Mutating an antibody Fv against a SnoaL-like domain-containing protein

The target was a SnoaL-like domain-containing protein from Mycobacteriales.

Target sequence: MLDGGMETLTEKYIDAVNNADLAGLIALFEPTATLSQKGRLYEGTDQIADFYRELWLPGPSAHEVERQFVDGNAVIVQFKAVSPTGEIRHAVDVFIVKGNLFESLEIYYR

Starting Fv, numbered sequentially along each chain: VH: EVQLVESGGGLVKPGGSLKLSCAASGFTFSDYVMSWVRQTPEKRLEWVAMILGSSGSTYYPDSVKGRFTISRDNAKNTLYLQMSSLRSEDTAMYYCARSEIGVGFDYWGQGTLVTVSS VL: DIQMTQSPASQSASLGESVTITCLASQTVNKFLAWYQQKPGKSPQLLIYAADKLADGVPSRFSGSGSGTKFSFKISSLQAEDFVSYYCQQYRSLPWTFGGGTKLEIK

Modelled complex:
């Protein structure tokens, strides 16, 4: 994947999470992709979808990208998220890209 | 087919209490966010309570916080609204509503009327 | 709280015409905006979600547009059954809030 393609992929991810577009979000992941957060591992797109269904209750957070870094097939996105109840969180997403899809995502909160 | 059927409405005096029920069918009840939404005589719609399916977390606007309690019994596919310290401004048609993430209220019941007057 | 200002409060139109209803949000709601139809004596029914997506079974003469703070809802080629009430609603931030409604009347 070209570097511009990885930036497009993460832009699609941010748009999907900001709009609770589960189908569009899942289409960005390899079928066998993994997601990890707080020591928990989600394997495959069915489990990743379940993670986002729960995460988005009662509604999704609005994500504002602060910085983005690309190193090889890794994309690191630093962002601020505002929840539906007004809670503000800062996080870093570490994506590993394979081909034109995400192979893994690891989510870190500050 | 998705069905939501409310019951328990009626006439009550100010300061009184009333418990509403909503029987749900046609979907996996425990997977969905459920809410109560009311419509005043002036036709204004107000969300008044929400309960999440998995965590059971509850949310209320300030207008009813401390007076209304939403609950659910997932084994009976039933949503409840316990109302107390009722006021005349609580007079409304009360609807049971289902939420899907990213969609808002995709199914509503027929409503049950609550009248608070002396 | 996010205030939804819906206009007009009422609108007259003839069969076959088109009408547009507007909702303004006091803060951004992204695309988390729904439109409901309510017939007299009935509960609201979802028509549009995510600002511009038709709910299942809704005729294509209904459409929605907008994002952020300004939203439009349009009915093309008005049918007799369309002369009822319509509400917008934001579901971005709790408390979820509704517009004041628009009653559509036949000329």
């Amino acid at each position: 994947m070209l570097d511009g393609g990885m930036e497009t992929l993460t832009e699609k991810y941010i748009d999907a999470v900001n709009n609770a577009d589960l189908a569009g979000l899942i289409a960005l992941f390899e079928p066998t992709a993994t997601l990890s957060q707080k020591g928990r591992l989600y394997e495959g797109t069915d489990q990743i979808a379940d993670f986002y269904r729960e995460l988005w209750l009662p509604g999704p957070s609005a994500h504002e990208v602060e910085r983005q870094f690309v190193d090889g097939n890794a994309v690191i996105v630093q962002f601020k998220a505002v929840s539906p109840t007004g809670e503000i969180r800062h996080a870093v997403d570490v994506f590993i890209v394979k081909g034109n899809l995400f192979e893994s995502l690891e989510i870190y909160y500050r | 087919e998705v069905q939501l059927v409310e019951s328990g409405g009626g006439l009550v005096k100010p300061g009184g209490s009333l418990k509403l029920s909503c029987a749900a069918s046609g979907f996996t009840f425990s997977d969905y966010v459920m809410s109560w939404v009311r419509q005043t005589p002036e036709k204004r719609l107000e969300w008044v309570a929400m309960i999440l399916g998995s965590s059971g977390s509850t949310y209320y606007p300030d207008s009813v916080k401390g007076r209304f309690t939403i609950s659910r019994d997932n084994a009976k596919n039933t949503l409840y609204l316990q109302m107390s310290s009722l006021r005349s401004e609580d007079t409304a048609m009360y609807y049971c509503a289902r939420s899907e993430i990213g969609v808002g209220f995709d199914y509503w019941g027929q409503g049950t009327l609550v009248t608070v007057s002396s | 709280d996010i205030q939804m200002t819906q206009s007009p409060a009422s609108q007259s139109a003839s069969l076959g015409e088109s009408v547009t209803i507007t909702c303004l949000a006091s803060q951004t709601v992204n695309k988390f905006l729904a439109w409901y139809q309510q017939k007299p004596g009935k509960s609201p029914q979802l028509l549009i979600y995510a600002a511009d997506k038709l709910a299942d079974g809704v005729p294509s003469r209904f459409s929605g547009s907008g994002s952020g703070t300004k939203f439009s809802f349009k009915i093309s080629s008005l049918q007799a059954e369309d002369f009822v009430s319509y509400y917008c609603q934001q579901y971005r931030s709790l408390p979820w809030t509704f517009g004041g409604g628009t009653k559509l009347e036949i000329k």

All structures and binding effects here came from computation rather than measurement.

1. The first trial combined heavy p.Leu52Phe in CDR-H2 with heavy p.Ile101Gln in CDR-H3. The starting design had no reliable binding position, so neither old residue had known contacts. Predicted affinity decreased. The variant could not be placed either, leaving no structural explanation.

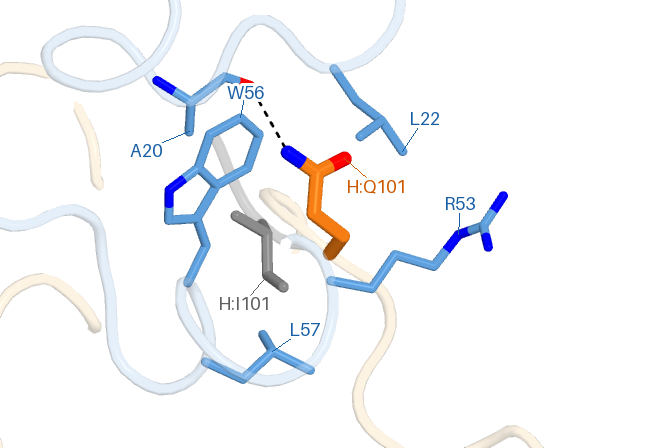
Heavy p.Ile101Gln is shown with target Ala20, Arg53, Trp56 and Leu57, with the old side chain gray, the new one orange and target residues blue. These views use one predicted model apiece and draw its polar contacts as dashes; the text goes by what most predictions agree on, which may be fewer bonds.

2. Heavy p.Ile101Leu and p.Gly102Ser changed neighbouring CDR-H3 residues whose contacts were still unknown. The pair was expected to hurt. Rebranching one side chain and adding a hydroxyl next door left the binding position unresolved and the cause unclear.

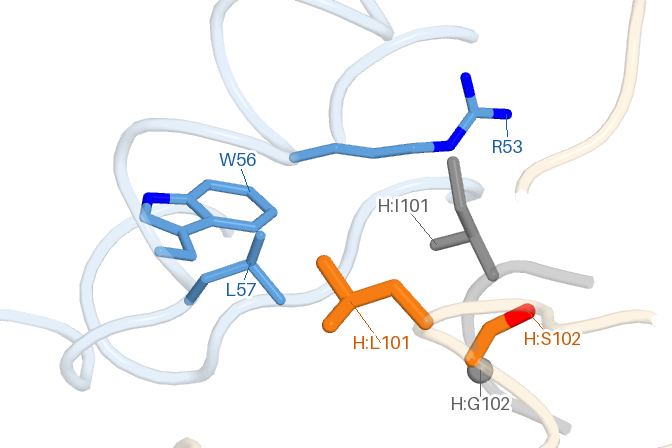
Heavy p.Ile101Leu and p.Gly102Ser are overlaid with target Arg53, Trp56 and Leu57.

3. Light p.Phe32Tyr in CDR-L1 came with light p.Arg92Lys in CDR-L3, again without established contacts. Predicted affinity fell. These conservative mutations kept the ring and the positive charge, and produced no dependable complex to interpret.

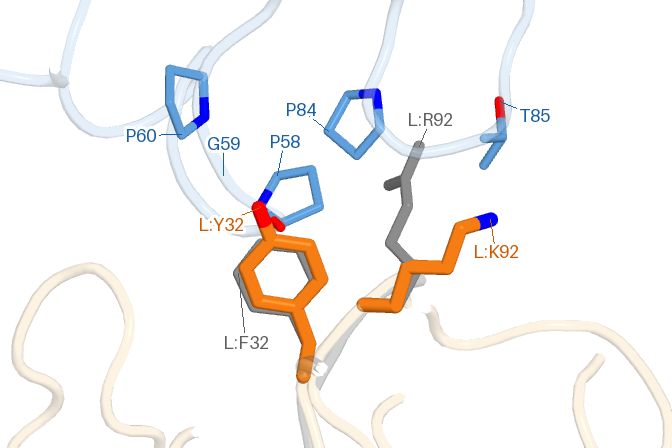
Light p.Phe32Tyr and p.Arg92Lys are overlaid with target Pro58, Pro60 and Pro84.

4. Heavy p.Gly53Pro in CDR-H2 was paired with light p.Arg92Leu, and neither old residue had an assignable partner. Predicted affinity increased, making this the parent sequence. A defined complex emerged, with heavy Pro53 against target helix residue Leu57 and light Leu92 grazing target Pro84. Proline may have stiffened its loop while leucine suited a nonpolar surface, but their contributions were not separated.

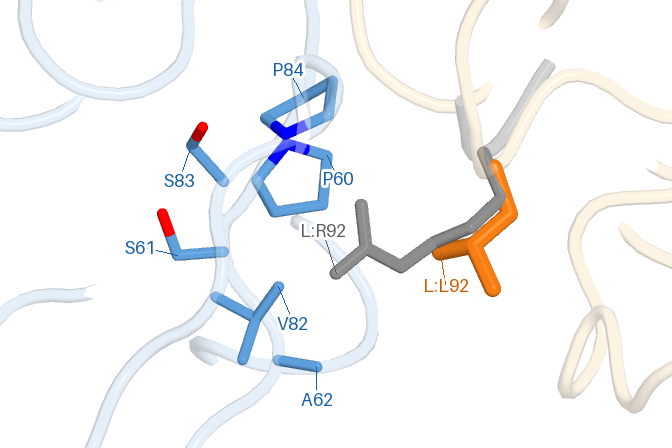
Light p.Arg92Leu is shown with target Pro60, Ser83 and Pro84.

5. Heavy p.Pro53Gly removed the ring resting on target Leu57, while heavy p.Val103Ile enlarged a CDR-H3 residue with no consistent contact. The combination was expected to hurt badly. The complex became uncertain despite retaining light Leu92, which fitted a role for the proline, though the added bulk could also have mattered.

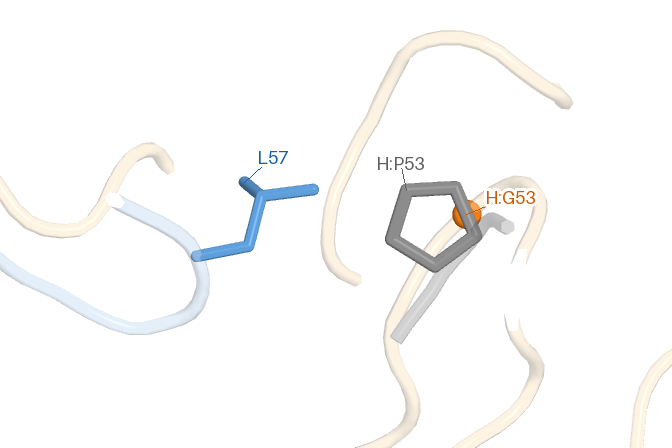
Heavy p.Pro53Gly is overlaid on the parent complex beside target Leu57.

6. Heavy p.Tyr59Ala shortened a CDR-H2 residue lying against target Thr85, and heavy p.Gly102Val replaced one just reaching target Ala20. Predicted affinity dropped sharply. No reliable arrangement remained. Lost aromatic packing or crowding at the former glycine could each have been responsible.

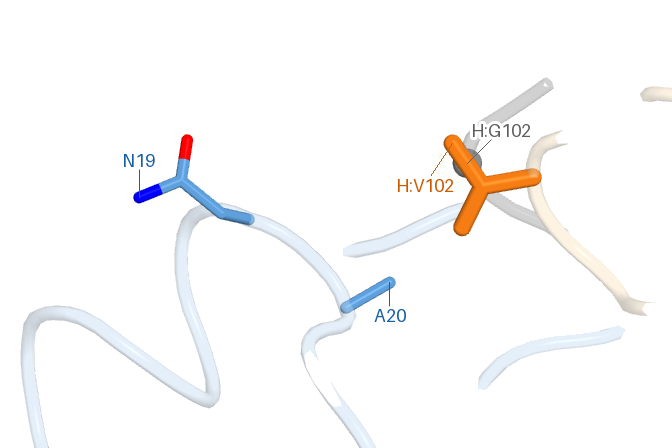
Heavy p.Gly102Val is shown with target Asn19 and Ala20.

7. Heavy p.Met50Leu was combined with light p.Phe32Gly. The methionine had contacted target Pro58, and the phenylalanine had covered target Asn18, Asn19, Ala20 and Pro60. A decrease in predicted affinity followed. The Fv bound differently in the model, with heavy Leu50 brushing target Leu57 and light Gly32 lacking a steady partner. Removing the ring plausibly cost a broad support.

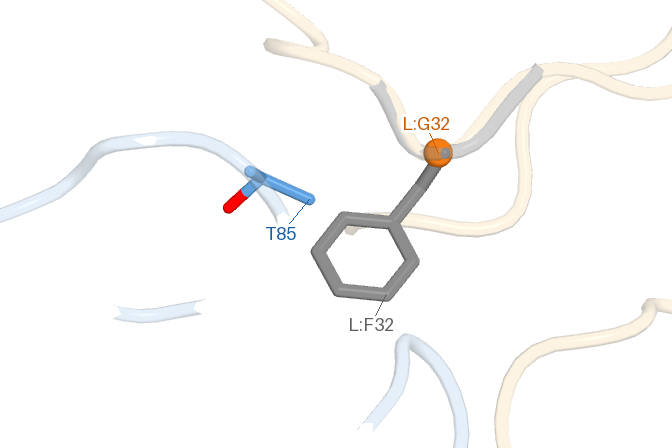
Light p.Phe32Gly is shown with the old binder overlaid on the new complex, along with target Thr85.

8. Heavy p.Leu52Phe returned, now with heavy p.Tyr59Phe. The leucine had sat against target Leu57 and Pro58, and the tyrosine against target Thr85. This pairing was expected to hurt considerably. Its placement was unreliable. Phenylalanine may have been too bulky at heavy 52, although a role for the missing tyrosine hydroxyl could not be excluded.

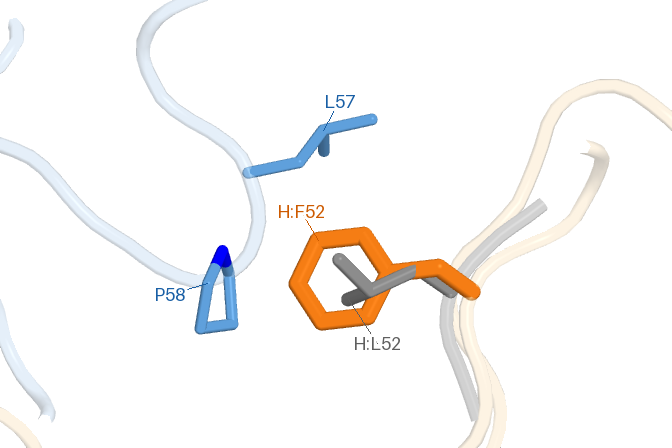
Heavy p.Leu52Phe is overlaid on the parent complex with target Leu57 and Pro58.

9. Heavy p.Leu52Gly removed the same side chain from target Leu57 and Pro58, while light p.Pro95Thr changed a CDR-L3 residue without steady contacts. Predicted affinity decreased greatly, and the complex lost definition. With both larger and smaller replacements faring poorly, leucine seemed a good fit, though the light proline may also have maintained its loop's shape.

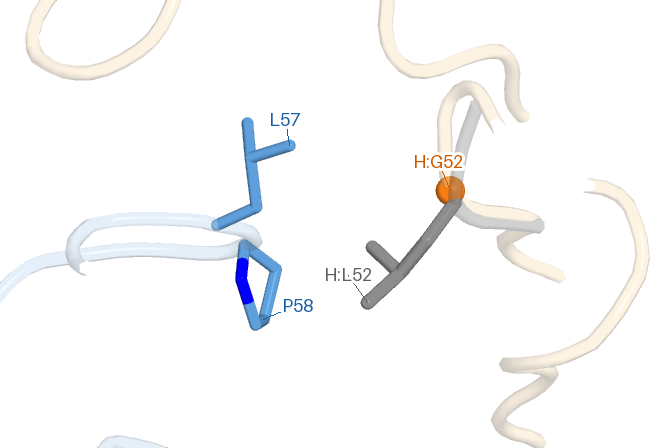
Heavy p.Leu52Gly is overlaid on the parent complex with target Leu57 and Pro58.

10. Heavy p.Ser54Gly took away a serine hydrogen-bonded to target Glu54, and light p.Ser93Asp replaced one skimming target Pro84. Together they were expected to hurt a great deal. The Fv could no longer be positioned reliably. Losing the hydroxyl or putting a charge beside a nonpolar ring were both possible causes.

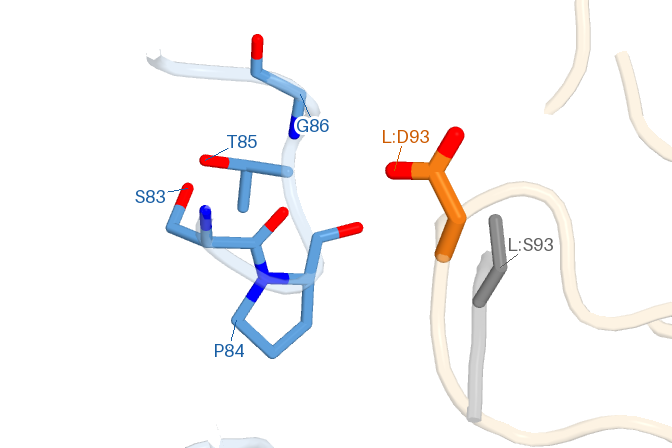
Light p.Ser93Asp is shown with target Ser83, Pro84 and Thr85.

11. Heavy p.Val33Ala trimmed a CDR-H1 residue at the edge of target Leu57, and heavy p.Ile101Val trimmed one contacting target Arg53, Trp56 and Leu57. Predicted affinity rose markedly, and the variant became the parent sequence. Heavy Ala33 settled against target Leu57, while heavy Val101 kept the isoleucine's partners and added target Ala20. Backbone hydrogen bonds appeared between heavy Asp31 and target Arg53, and between heavy Ser54 and target Glu54. Heavy Leu52 traded target Leu57 for Glu54, and light Phe32 left target Asn18. The smaller side chains probably let the Fv sit closer to the helix.

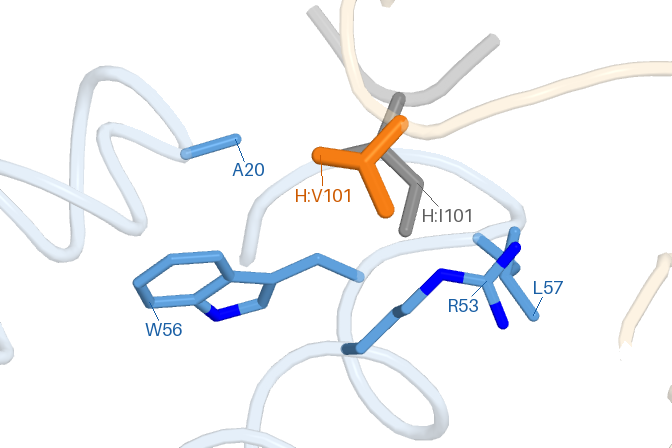
Heavy p.Ile101Val is shown with target Ala20, Arg53, Trp56 and Leu57.

12. Heavy p.Pro53Ser and light p.Leu92Lys replaced residues resting on target Glu54 and Leu57, and on target Pro60, respectively. A steep decrease in predicted affinity resulted, with no trustworthy complex. Both mutations put polar groups where nonpolar side chains had made contact, and serine probably loosened CDR-H2 too.

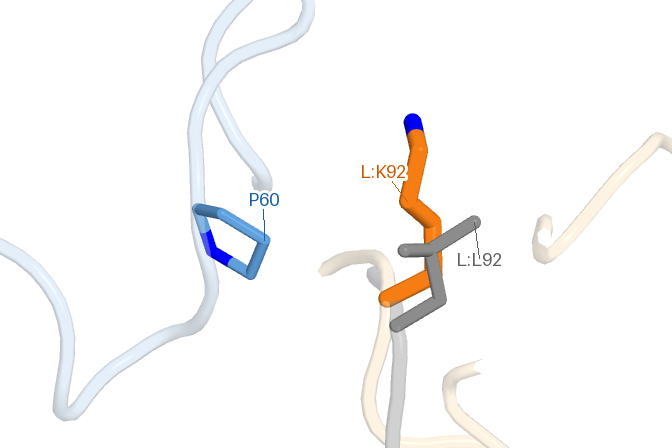
Light p.Leu92Lys is shown beside target Pro60.

13. Heavy p.Tyr32Glu changed a CDR-H1 residue in marginal contact with target Arg53, while light p.Val29Thr changed a CDR-L1 residue with no steady partner. The mutations were expected to help, and both entered the parent sequence. Heavy Glu32 formed a salt bridge with target Arg53, whereas light Thr29 still made no steady contact. Heavy Leu52 regained target Leu57, light Asn30 hydrogen-bonded to target Asn19, and light Leu94 met target Pro58. Charge pairing was the most direct explanation, but the threonine could have helped indirectly.

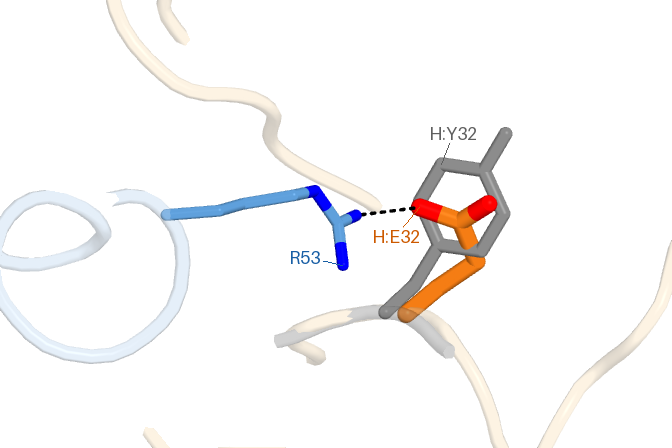
Heavy p.Tyr32Glu is shown beside target Arg53.

14. Heavy p.Asp31Tyr came with heavy p.Ser55Thr. The aspartate had a backbone hydrogen bond to target Arg53, and the serine had backbone and side-chain bonds to target Glu54. Predicted affinity fell substantially. Heavy Tyr31 kept the backbone bond, but the Fv shifted and heavy Thr55 bonded to target Asp50 instead. Heavy Glu32 lost its salt bridge, and heavy Ala33 and Met50 left target Leu57 and Pro58. The added bulk may have pushed the loops out of register.

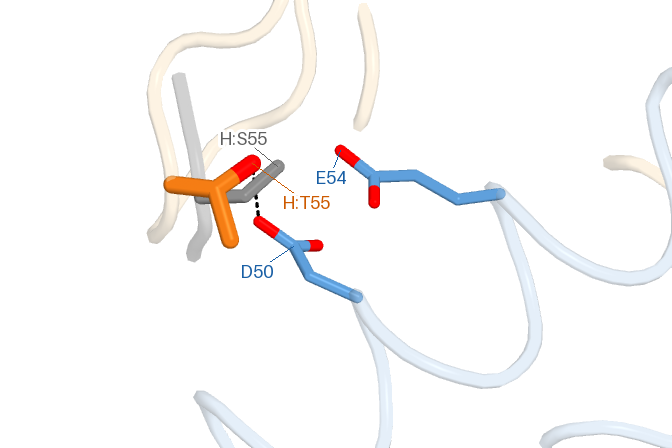
Heavy p.Ser55Thr is shown with the old binder overlaid on the new complex, along with target Asp50 and Glu54.

15. Heavy p.Gly56Pro altered a CDR-H2 residue just touching target Glu54, and light p.Tyr91Lys altered a CDR-L3 residue grazing target Pro58 and Gly59. They were expected to hurt severely. No dependable placement survived. Proline might have distorted the serine-bearing turn, or lysine might have been poorly accommodated in place of the ring.

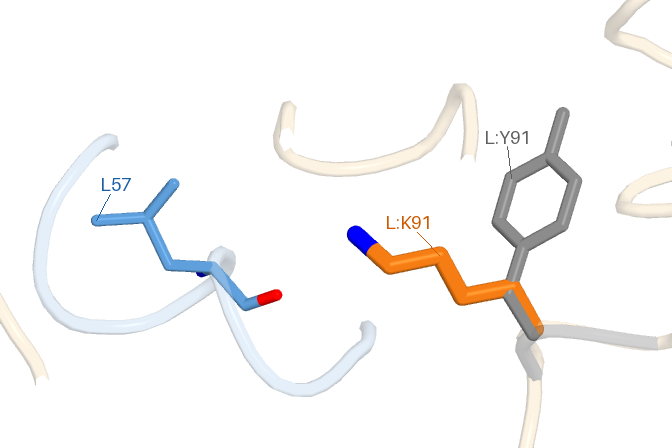
Light p.Tyr91Lys is overlaid on the parent complex with target Leu57.

16. Heavy p.Ser99Tyr enlarged a CDR-H3 residue in slight contact with target Leu57, while light p.Tyr91Leu removed the ring near target Pro58 and Gly59. The decrease in predicted affinity was large, and the binding position became uncertain. Tyrosine may have crowded the helix. Light Tyr91 may also have had a structural role, since neither a charged nor an aliphatic replacement fared well.

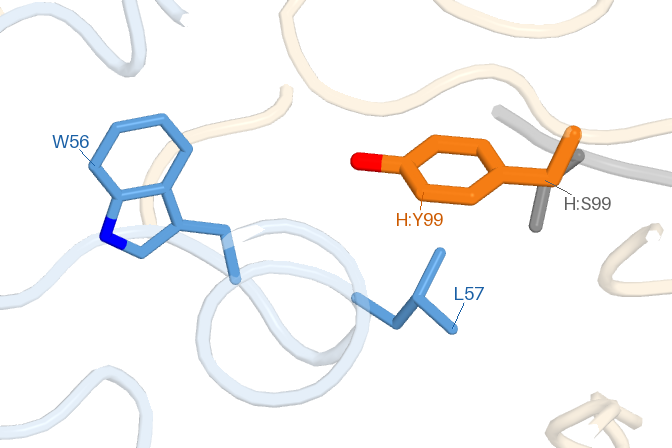
Heavy p.Ser99Tyr is shown with target Trp56 and Leu57.

17. Heavy p.Ser54Gly was retried with light p.Leu94Arg. The serine had nestled against target Glu54 and hydrogen-bonded to it, while the leucine had contacted target Pro58 and made a backbone-to-backbone bond with target Pro84. These changes were expected to hurt greatly. The complex was again unresolved. This repeat pointed toward the serine's importance, although arginine also seemed a poor match for the target's prolines.

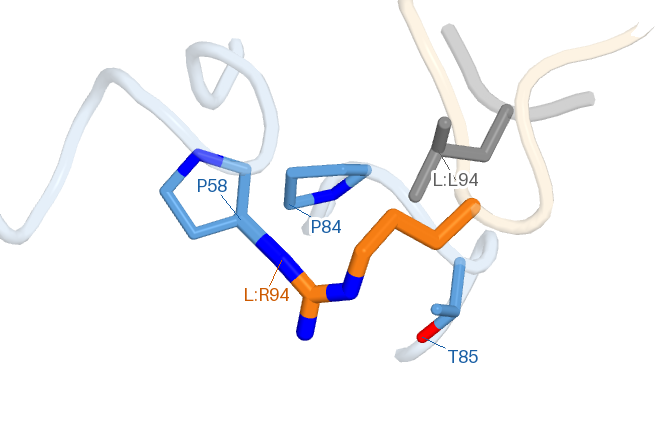
Light p.Leu94Arg is shown with target Pro58, Pro84 and Thr85.

18. Heavy p.Val101Ile enlarged the residue contacting target Ala20, Arg53, Trp56 and Leu57, and light p.Asn30Thr replaced the hydrogen-bond partner of target Asn19. Predicted affinity decreased sharply. The Fv shifted, leaving heavy Ile101 with only target Arg53 and Trp56, and light Thr30 without steady contact. Heavy Pro53 gained target Asp50 and Arg53, but heavy Asp31 approached the like-charged target Asp46. The heavy Glu32 salt bridge and the packing of heavy Ala33 and Met50 disappeared. Both the extra carbon and the lost amide may have contributed.

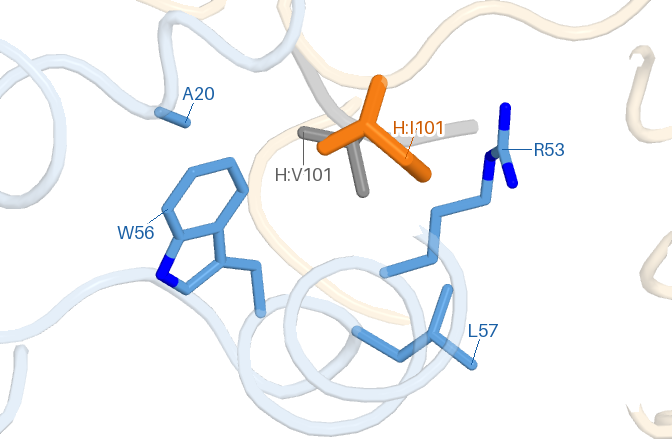
Heavy p.Val101Ile is shown with target Ala20, Arg53, Trp56 and Leu57.

The best design came from trial 13, with a confidently modelled interface and much higher predicted affinity than the start. It carried heavy p.Tyr32Glu, p.Val33Ala, p.Gly53Pro and p.Ile101Val, plus light p.Val29Thr and p.Arg92Leu.

Final sequence: VH: EVQLVESGGGLVKPGGSLKLSCAASGFTFSDEAMSWVRQTPEKRLEWVAMILPSSGSTYYPDSVKGRFTISRDNAKNTLYLQMSSLRSEDTAMYYCARSEVGVGFDYWGQGTLVTVSS VL: DIQMTQSPASQSASLGESVTITCLASQTTNKFLAWYQQKPGKSPQLLIYAADKLADGVPSRFSGSGSGTKFSFKISSLQAEDFVSYYCQQYLSLPWTFGGGTKLEIK

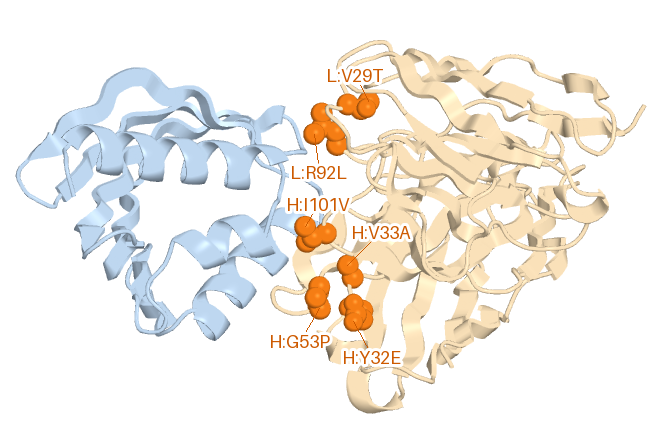
The final complex is shown with the target pale blue, the binder pale orange and side chains differing from the start as orange spheres.

The predictions favored compact nonpolar side chains around the target helix bearing Trp56 and Leu57: heavy Ala33, Leu52, Pro53 and Val101. The helix's charged residues were matched by polar partners, with heavy Glu32 and Glu100 forming salt bridges to target Arg53, and heavy Ser54 and Ser55 hydrogen-bonding to target Glu54.

On the target's loops, the models favored hydrophobic and aromatic cover. Heavy Met50 and Tyr59 and light Leu94 and Trp96 surrounded target Pro58, while light Phe32 and Leu92 covered target Pro60. Hydrogen bonds from light Asn30 to target Asn19, and from light Trp96 and Leu94 to the backbone of target Pro58 and Pro84, completed the fit.

Since every trial paired mutations, individual preferences remained inferences. Overall, the predictions argued against adding bulk near target Leu57, placing charges beside the target's prolines, stripping away contacting rings or serine hydroxyls, and giving up heavy Pro53.